# Antibody substitutions against a Mesorhizobium helix-turn-helix protein

The target is a helix-turn-helix domain-containing protein from Mesorhizobium, or possibly one domain of it.

Target sequence: MPDINATQRTRLLRLKDAIASLRGLNLDHLVSLLTIAADPGLSVNELAEKTNTPQASTSRYVAVLAGRYQTDAAEPPIALVTQEISADDPRRRALYLTPEGHQAIMAIINVDEPTSGTEGEAA

Starting antibody Fv, heavy (HC) and light (LC) chains, each numbered sequentially: VH: EVQLQQSGAEIVRSGASVKLSCAASGFTINFQYIHWVKQRPEQGLEWIGWIFPVNGKTAYAPKFQGKATMTADTSSNTAYLQLSRLTSEDTAVYFCNGRGRIAGLLSEDYWGQGTTLTVSS VL: DVLMTQTPLSLPVSLGDQASISCRSSQSLLHSDGYTYLEWYLQKPGQSPKLLIYKGSYLASGVPDRFSGSGSGTDFTLKISRVEAEDLGVYYCFQTLHLPITFGGGTKLEIK

Modelled complex:
């Protein structure tokens, strides 16, 4: 049998559900999202440094998280981050979560709380 | 094991309102477009609208403006369709459909089993 | 509104035949992102619709490769290379580029 106890199993299943709600993102997108959540106000260059990732790659991950490569079709993309001109430096663009990004992060970090509508969930 | 489970069949008097439900299991509805689709006997599919539960944004087909109201409760993982001022034209099967749209990929498409609504005089 | 016109309305076939169903949109479904926002669904009697083809030509998970989708900005075709009994039902095209989202009127695939 696995070394994971019943409490740990429940946490794992809730974490899996929270991450599964973000299907379409790869691991690098998720690392970037979590890093922005932990340290709001980073520039893209600063995010690249913190994630040890090339700036060009980091810029692409931010563009995906911001909904820029997705279209404005009848089901528009949802932005999880936004890039705003910094109040401290008008030449600097700072990264923040959108309200939707905040909800995604809270689902991930609050895995100890029961999720509504997951009736019949195995423990 | 992703599932959309819709509420049971309804028989409702003309002029009343009804609220149909669509409960998800195996995923959270937060980042899904939840569509509602109407099908009358021997007729095709009609798009009613969608709701995006995480922010509550909606879009409605013009013919359903004022007739349909879509809501979602993320805490119960359930989407709702309310139909008002019912007439015989509202007698139909109503489907919910969940579609993911993060990063523009469509790899998952889930349909509820349908709810039959009968409007009696 | 984007008008979605399907032809034929009814397509009688024998098992093993090739079948071809057409869908035409009144506006282009090709977006500047390079994707075609056209889907094909099959609805069998008493069931909910099932996705067959998305983005014009991509096969949905679990759909046999005897199904294929093709087309250009306004003209689309669903082909079934060898019709089987499980393929019978009503086929719908569905556009998701323009609001309101619209379906084609359906094509019934049935035995001669």
């Amino acid at each position: 049998m696995p070394d994971i106890n019943a409490t740990q199993r429940t946490r794992l299943l809730r974490l899996k559900d929270a991450i599964a709600s973000l299907r379409g993102l790869n691991l690098d997108h998720l690392v970037s999202l979590l890093t922005i959540a932990a340290d709001p106000g980073l520039s893209v260059n600063e995010l690249a440094e913190k994630t040890n990732t090339p700036q060009a790659s980091t810029s692409r991950y931010v563009a995906v998280l911001a909904g820029r490569y997705q279209t404005d079709a009848a089901e528009p993309p949802i932005a999880l981050v936004t890039q705003e001109i910094s109040a401290d430096d008008p030449r600097r663009r700072a990264l923040y979560l959108t309200p939707e990004g905040h909800q995604a992060i809270m689902a991930i970090i609050n895995v100890d709380e029961p999720t509504s509508g997951t009736e019949g969930e195995a423990a | 094991e992703v599932q959309l489970q819709q509420s049971g069949a309804e028989i409702v008097r003309s002029g009343a309102s009804v609220k149909l439900s669509c409960a998800a299991s195996g995923f959270t509805i937060n980042f899904q477009y939840i569509h509602w689709v109407k099908q009358r006997p021997e007729q095709g599919l009609e798009w009613i609208g969608w709701i995006f539960p995480v922010n509550g944004k909606t879009a409605y087909a013009p013919k359903f403006q004022g007739k349909a109201t879509m809501t979602a409760d993320t805490s119960s993982n359930t989407a709702y369709l309310q139909l008002s001022r019912l007439t015989s034209e509202d007698t139909a099967v109503y489907f919910c459909n969940g579609r993911g749209r993060i990063a523009g990929l469509l790899s998952e498409d889930y349909w509820g089993q349908g709810t039959t609504l009968t409007v009696s005089s | 509104d984007v008008l979605m016109t399907q032809t034929p309305l009814s397509l009688p076939v024998s098992l093993g035949d090739q079948a071809s169903i057409s869908c035409r949109s009144s506006q282009s479904l090709l977006h500047s992102d390079g994707y075609t926002y056209l889907e094909w669904y099959l609805q069998k009697p008493g069931q909910s619709p099932k996705l067959l083809i998305y983005k014009g030509s991509y096969l949905a998970s679990g759909v046999p490769d005897r199904f294929s989708g093709s087309g250009s900005g306004t003209d689309f075709t669903l082909k079934i290379s060898r019709v089987e009994a499980e393929d019978l039902g009503v086929y719908y095209c569905f556009q998701t580029l323009h609001l309101p989202i619209t379906f084609g009127g359906g094509t019934k695939l049935e035995i001669k």

All structures and binding effects described here come from computation, not experiment.

## Trial 1: LC leucine 59 to arginine

Q: LC Leu59, in CDR-L2, has no steady contact with the target. What does arginine do here?

A: Binding is predicted to stay about the same, so the starting design remains the template. Arginine makes no steady contact either, probably lying too far away to matter. HC Val54 stops packing on target Glu100.

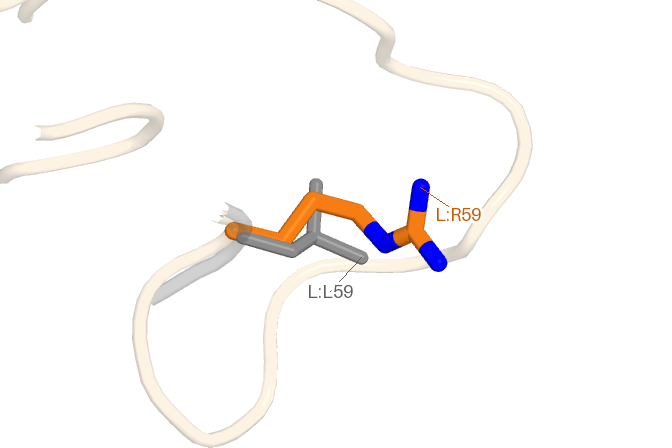
LC leucine 59 to arginine, with the old side chain gray, the new one orange and no target residues (otherwise blue) close enough to draw. These views use one predicted model apiece and draw its polar contacts as dashes; the discussion ignores those that don't recur across predictions.

## Trial 2: HC phenylalanine 31 to tyrosine, tyrosine 33 to phenylalanine, tyrosine 110 to alanine; LC tyrosine 37 to serine

Q: HC Phe31 packs on target Ser21, Leu22, Leu80 and Ala104. HC Tyr33 lies against target Glu75 and Pro76, hydrogen-bonding to the latter's backbone. HC Tyr110 grazes target Arg23, and LC Tyr37 rests on target Ala73. Can these aromatics change together?

A: The set is predicted to weaken binding and is dropped. No reliable pose emerges. Removing two rings and the HC Tyr33 hydroxyl could be costly, but no single substitution can be blamed.

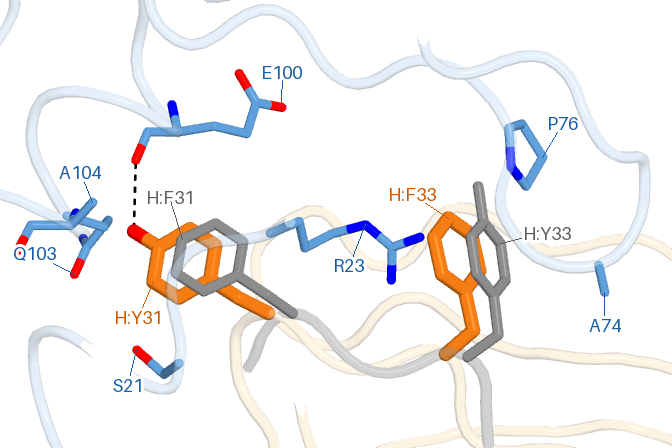
HC phenylalanine 31 to tyrosine and tyrosine 33 to phenylalanine, with target residues including Ser21, Pro76 and Ala104.

## Trial 3: HC phenylalanine 31 to histidine

Q: Can histidine take over the CDR-H1 ring's contacts with target Ser21, Leu22, Leu80 and Ala104?

A: Affinity is expected to fall, and phenylalanine stays. The pose is uncertain, but a smaller, polar ring plausibly suits this largely nonpolar patch less well.

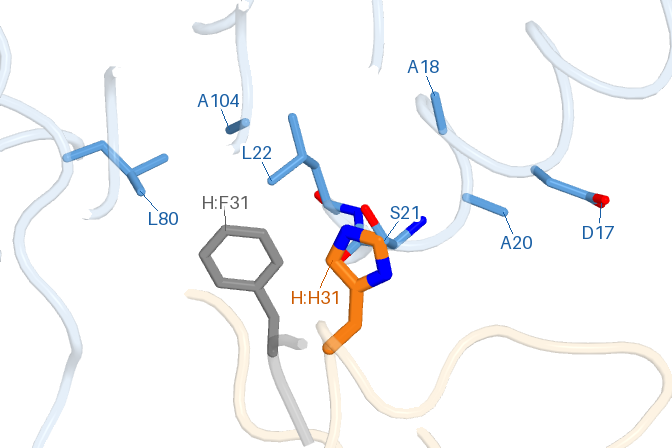
HC phenylalanine 31 to histidine, overlaid on the template's pose near target Ser21, Leu22, Leu80 and Ala104.

## Trial 4: HC tyrosine 33 to glutamate, histidine 35 to aspartate, tyrosine 110 to tryptophan; LC histidine 31 to glutamate

Q: HC Tyr33 covers target Glu75 and Pro76, HC His35 hydrogen-bonds to Glu75, and HC Tyr110 brushes target Arg23. LC His31 touches target Thr71 and hydrogen-bonds to Asp72. How do three acids and a larger ring fare?

A: They are predicted to impair binding severely and are discarded. With no dependable pose, repulsion from the acidic target loop is a reasonable guess.

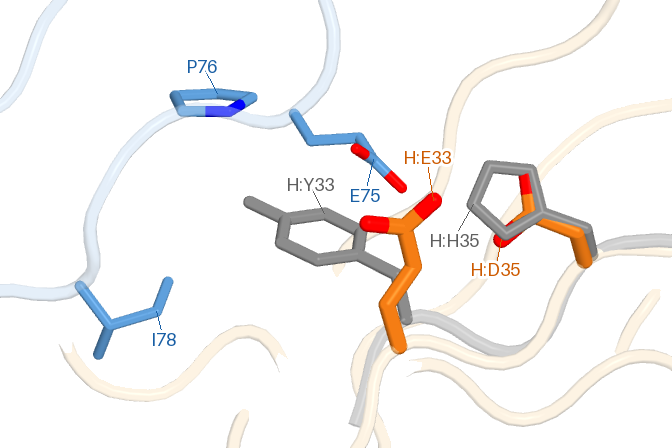
HC tyrosine 33 to glutamate and histidine 35 to aspartate, overlaid on the template's pose beside target Glu75, Pro76 and Ile78.

## Trial 5: HC phenylalanine 52 to leucine

Q: HC Phe52, in CDR-H2, packs on target Ile78. What happens with a smaller hydrophobic side chain?

A: Leucine is predicted to strengthen binding greatly, and this design becomes the template. The contact survives, HC Phe31 and HC Tyr33 now reach Ile78 too, and the HC Val54 backbone hydrogen-bonds to target Gln103. Removing the ring may let these neighbors close in.

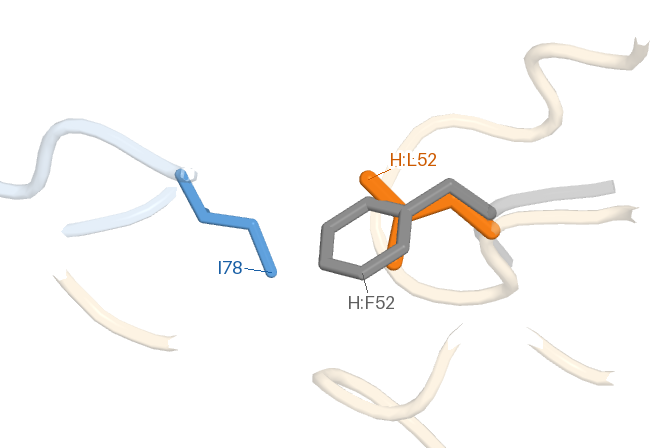
HC phenylalanine 52 to leucine, beside target Ile78.

## Trial 6: HC valine 54 to isoleucine

Q: Besides that backbone bond, HC Val54 packs on the target helix at Glu100 and Gln103. Does another carbon matter?

A: Predicted affinity hardly changes, so valine is retained. Isoleucine touches both residues, though the backbone bond disappears, as does the packing of HC Ser107 on target Arg23. A similar branched shape seems tolerated.

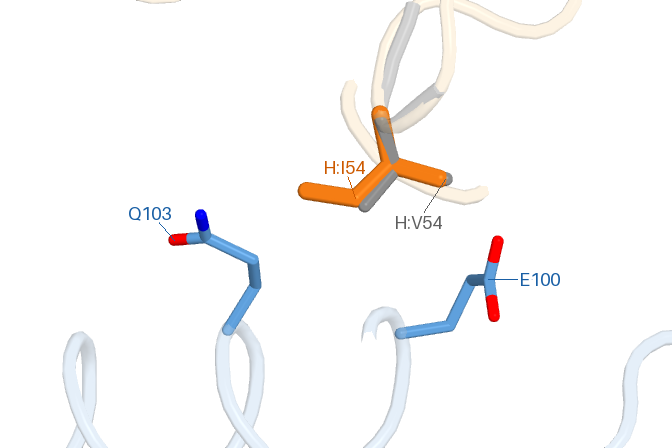
HC valine 54 to isoleucine, with target Glu100 and Gln103.

## Trial 7: HC valine 54 to phenylalanine

Q: What about a ring where valine meets target Glu100 and Gln103?

A: This substitution is expected to reduce affinity, and the template stands. Phenylalanine keeps only the Glu100 contact. HC Asn55 loses its hydrogen bond to Glu100, and HC Ser107 its packing on target Arg23. The ring is probably too bulky here.

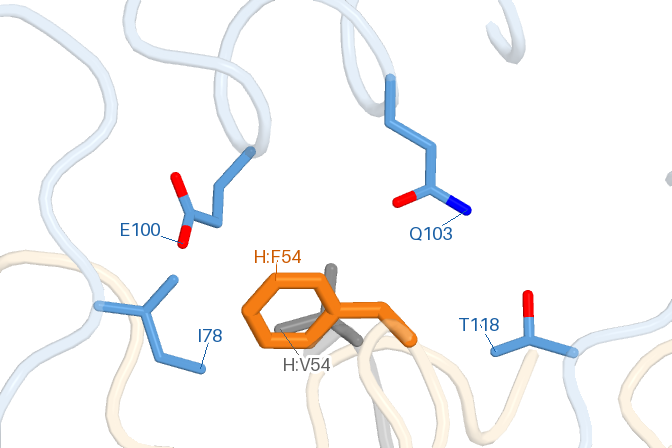
HC valine 54 to phenylalanine, with target Ile78, Glu100 and Gln103.

## Trial 8: HC glycine 100 to leucine, arginine 101 to asparagine, serine 107 to threonine; LC isoleucine 101 to leucine

Q: In CDR-H3, HC Gly100 has no steady partner, HC Arg101 packs on target Glu75 and forms a backbone hydrogen bond with Ile78, and HC Ser107 packs on target Arg23 and bonds to its backbone. LC Ile101 touches target Ala74. What does replacing all four do?

A: The combination is predicted to improve binding and becomes the template. HC Leu100 packs on Arg23, HC Asn101 hydrogen-bonds to Glu75, HC Thr107 loses steady contact, and LC Leu101 covers target Ala73 and Ala74.

The pose shifts: HC His35 moves its hydrogen bond from Glu75 to the Ala74 backbone, and HC Trp50 from the Ala74 backbone to that of Ala73. The target loop may sit more snugly, though no substitution can be credited alone.

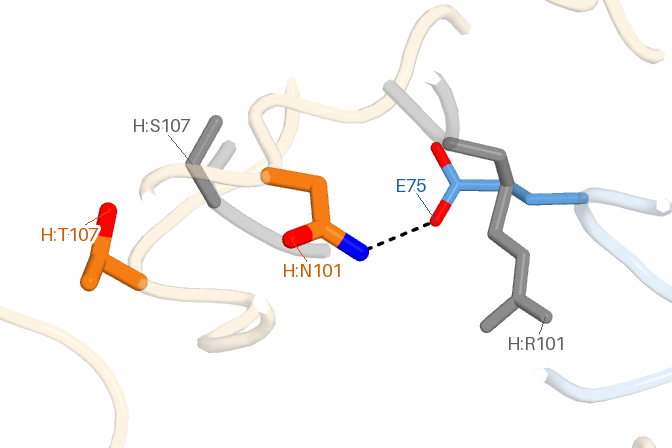
HC arginine 101 to asparagine and serine 107 to threonine, with the old binder overlaid on the new pose near target Glu75.

## Trial 9: HC tryptophan 50 to leucine, arginine 99 to lysine, asparagine 101 to lysine, isoleucine 102 to valine

Q: HC Trp50 bonds to the target Ala73 backbone and packs on Ala74 and Pro76. HC Arg99 and HC Asn101 meet target Glu75, while HC Ile102 skims target Arg23. How does this set compare?

A: A large loss of affinity is predicted, so it is set aside. In a shifted pose, HC Lys101 forms salt bridges with target Asp72 and Glu75 and a hydrogen bond with Thr71. However, HC Leu50 keeps only Ala74, HC Lys99 has no steady partner, and HC Val102 remains marginal. The lost contacts may outweigh the new charge pairs.

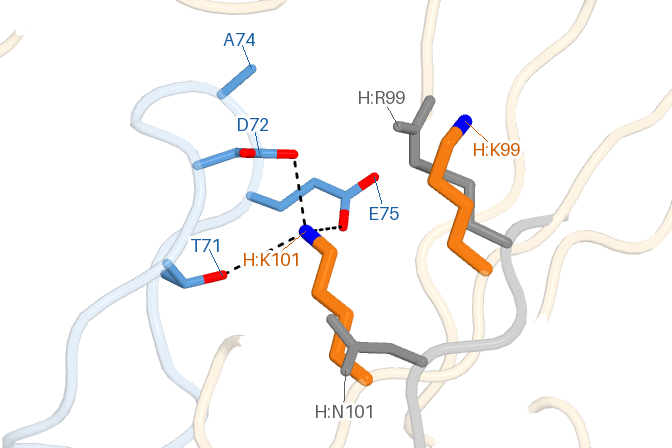
HC asparagine 101 to lysine and arginine 99 to lysine, with target Thr71, Asp72, Ala74 and Glu75.

## Trial 10: LC aspartate 33 to tryptophan

Q: LC Asp33, in CDR-L1, packs on target Gln70. What does a large aromatic do there?

A: Tryptophan is predicted to weaken binding sharply and is not kept. It touches target Tyr69 as well as Gln70, but the pose moves, and HC His35 and HC Trp50 revert to their earlier hydrogen bonds. The extra contact may come at the expense of the loop's fit.

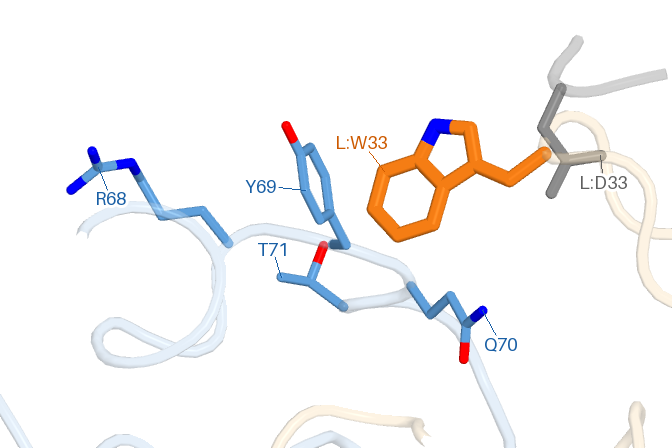
LC aspartate 33 to tryptophan, beside target Arg68, Tyr69, Gln70 and Thr71.

## Trial 11: LC aspartate 33 to asparagine

Q: And if the residue against target Gln70 keeps its size but loses its charge?

A: This is expected to reduce affinity, so aspartate stays. Asparagine leaves Gln70 and only grazes target Thr71, and the same two hydrogen bonds revert. Size alone cannot explain both results; the carboxylate may help hold the pose, though the contacts do not show how.

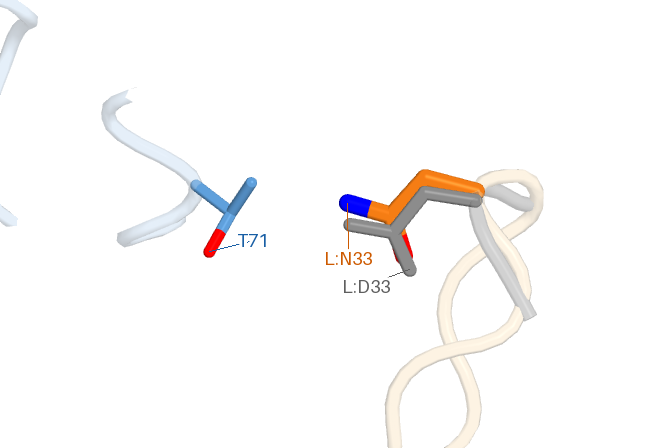
LC aspartate 33 to asparagine, with the old binder overlaid on the new pose near target Thr71.

## Trial 12: HC phenylalanine 31 to isoleucine, isoleucine 102 to leucine; LC leucine 97 to proline, leucine 101 to aspartate

Q: HC Phe31 now spans target Leu22, Ile78, Leu80, Glu100 and Ala104, and LC Leu101 covers target Ala73 and Ala74. HC Ile102 and LC Leu97 lightly touch target Arg23 and Ala73, respectively. What follows when all are replaced?

A: The group is predicted to impair binding heavily, leaving the template unchanged. As the pose shifts, HC Leu102 gains packing on target Leu22, Leu25 and Ile78, but HC Ile31 retains only Glu100. LC Pro97 and LC Asp101 make only faint contact. Uncovering the two nonpolar patches is a likely cost.

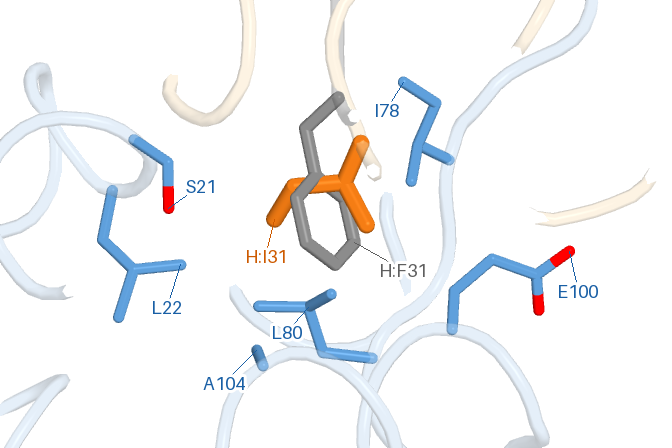
HC phenylalanine 31 to isoleucine, with target Leu22, Ile78, Leu80, Glu100 and Ala104.

## Trial 13: HC isoleucine 102 to threonine; LC aspartate 33 to glycine, leucine 97 to phenylalanine, leucine 101 to tryptophan

Q: HC Ile102 brushes target Arg23, LC Asp33 meets target Gln70, and the two CDR-L3 leucines face target Ala73, with LC Leu101 also on Ala74. What do these replacements bring?

A: Weaker binding is predicted, and none is carried forward. HC Thr102 still skims Arg23, LC Gly33 and LC Phe97 lack steady contacts, and LC Trp101 packs on target Ala74 and Glu75. HC His35 and HC Trp50 again lose their bonds to the loop's backbone, which may account for the decline.

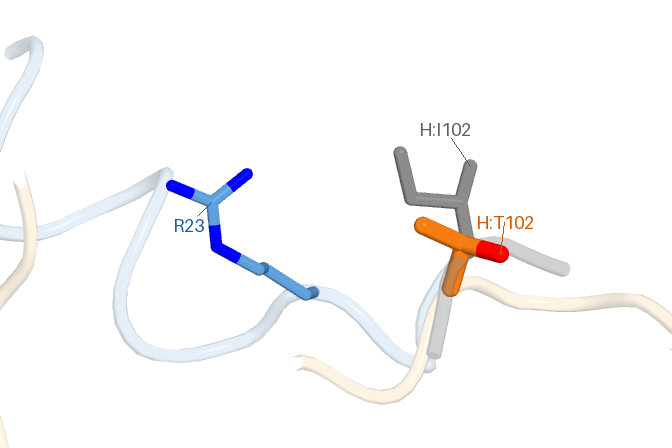
HC isoleucine 102 to threonine, near target Arg23.

## Trial 14: HC phenylalanine 27 to glutamate

Q: HC Phe27, in CDR-H1, makes only glancing contact with target Arg23. How does an acid fare near that positive charge?

A: Glutamate is expected to reduce affinity greatly and is not adopted. No trustworthy pose is found, and so slight a contact cannot explain the loss. Phenylalanine here often supports the fold of CDR-H1, which a charge could disturb.

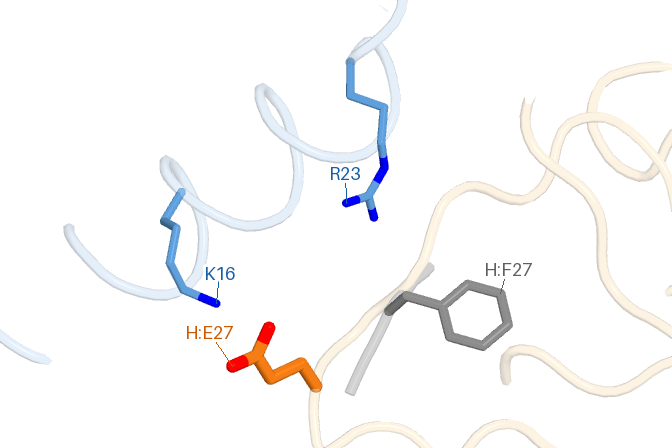
HC phenylalanine 27 to glutamate, overlaid on the template's pose near target Lys16 and Arg23.

## What this target wants from a binder

The best design combines the substitutions of trials 5 and 8 and is predicted to bind far more strongly than the start.

Final sequence: VH: EVQLQQSGAEIVRSGASVKLSCAASGFTINFQYIHWVKQRPEQGLEWIGWILPVNGKTAYAPKFQGKATMTADTSSNTAYLQLSRLTSEDTAVYFCNGRLNIAGLLTEDYWGQGTTLTVSS VL: DVLMTQTPLSLPVSLGDQASISCRSSQSLLHSDGYTYLEWYLQKPGQSPKLLIYKGSYLASGVPDRFSGSGSGTDFTLKISRVEAEDLGVYYCFQTLHLPLTFGGGTKLEIK

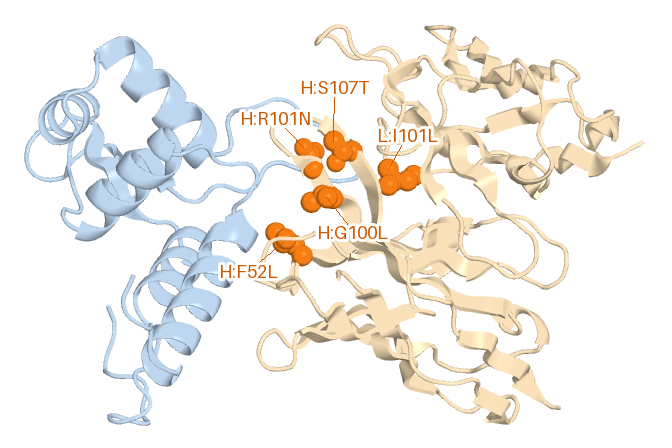
The final complex, with the target pale blue, the binder pale orange and the substituted side chains as orange spheres.

The predictions favor nonpolar cover for target Leu22, Ile78, Leu80 and Ala104: phenylalanine at HC 31 and, most clearly, leucine at HC 52. Against the target helix, they favor valine or isoleucine at HC 54, with HC Asn55 bonding to Glu100.

The target loop from Gln70 to Pro76 is held by packing and hydrogen bonds, many to its backbone, from HC Tyr33, HC His35, HC Trp50 and LC Thr96. HC Arg99 and HC Asn101 meet its Glu75, LC Asp33 its Gln70, and LC Leu101 its two alanines, while HC Leu100 reaches target Arg23. Support for HC Leu100, HC Asn101 and LC Leu101 comes only from grouped substitutions.

The predictions argue against polar rings at HC 31, aromatic bulk at HC 52 or HC 54, clustered acids facing target Asp72 and Glu75, and replacing HC Phe27 or LC Asp33. New contacts, even salt bridges, do not raise predicted affinity in these trials when the loop's backbone bonds are lost along the way.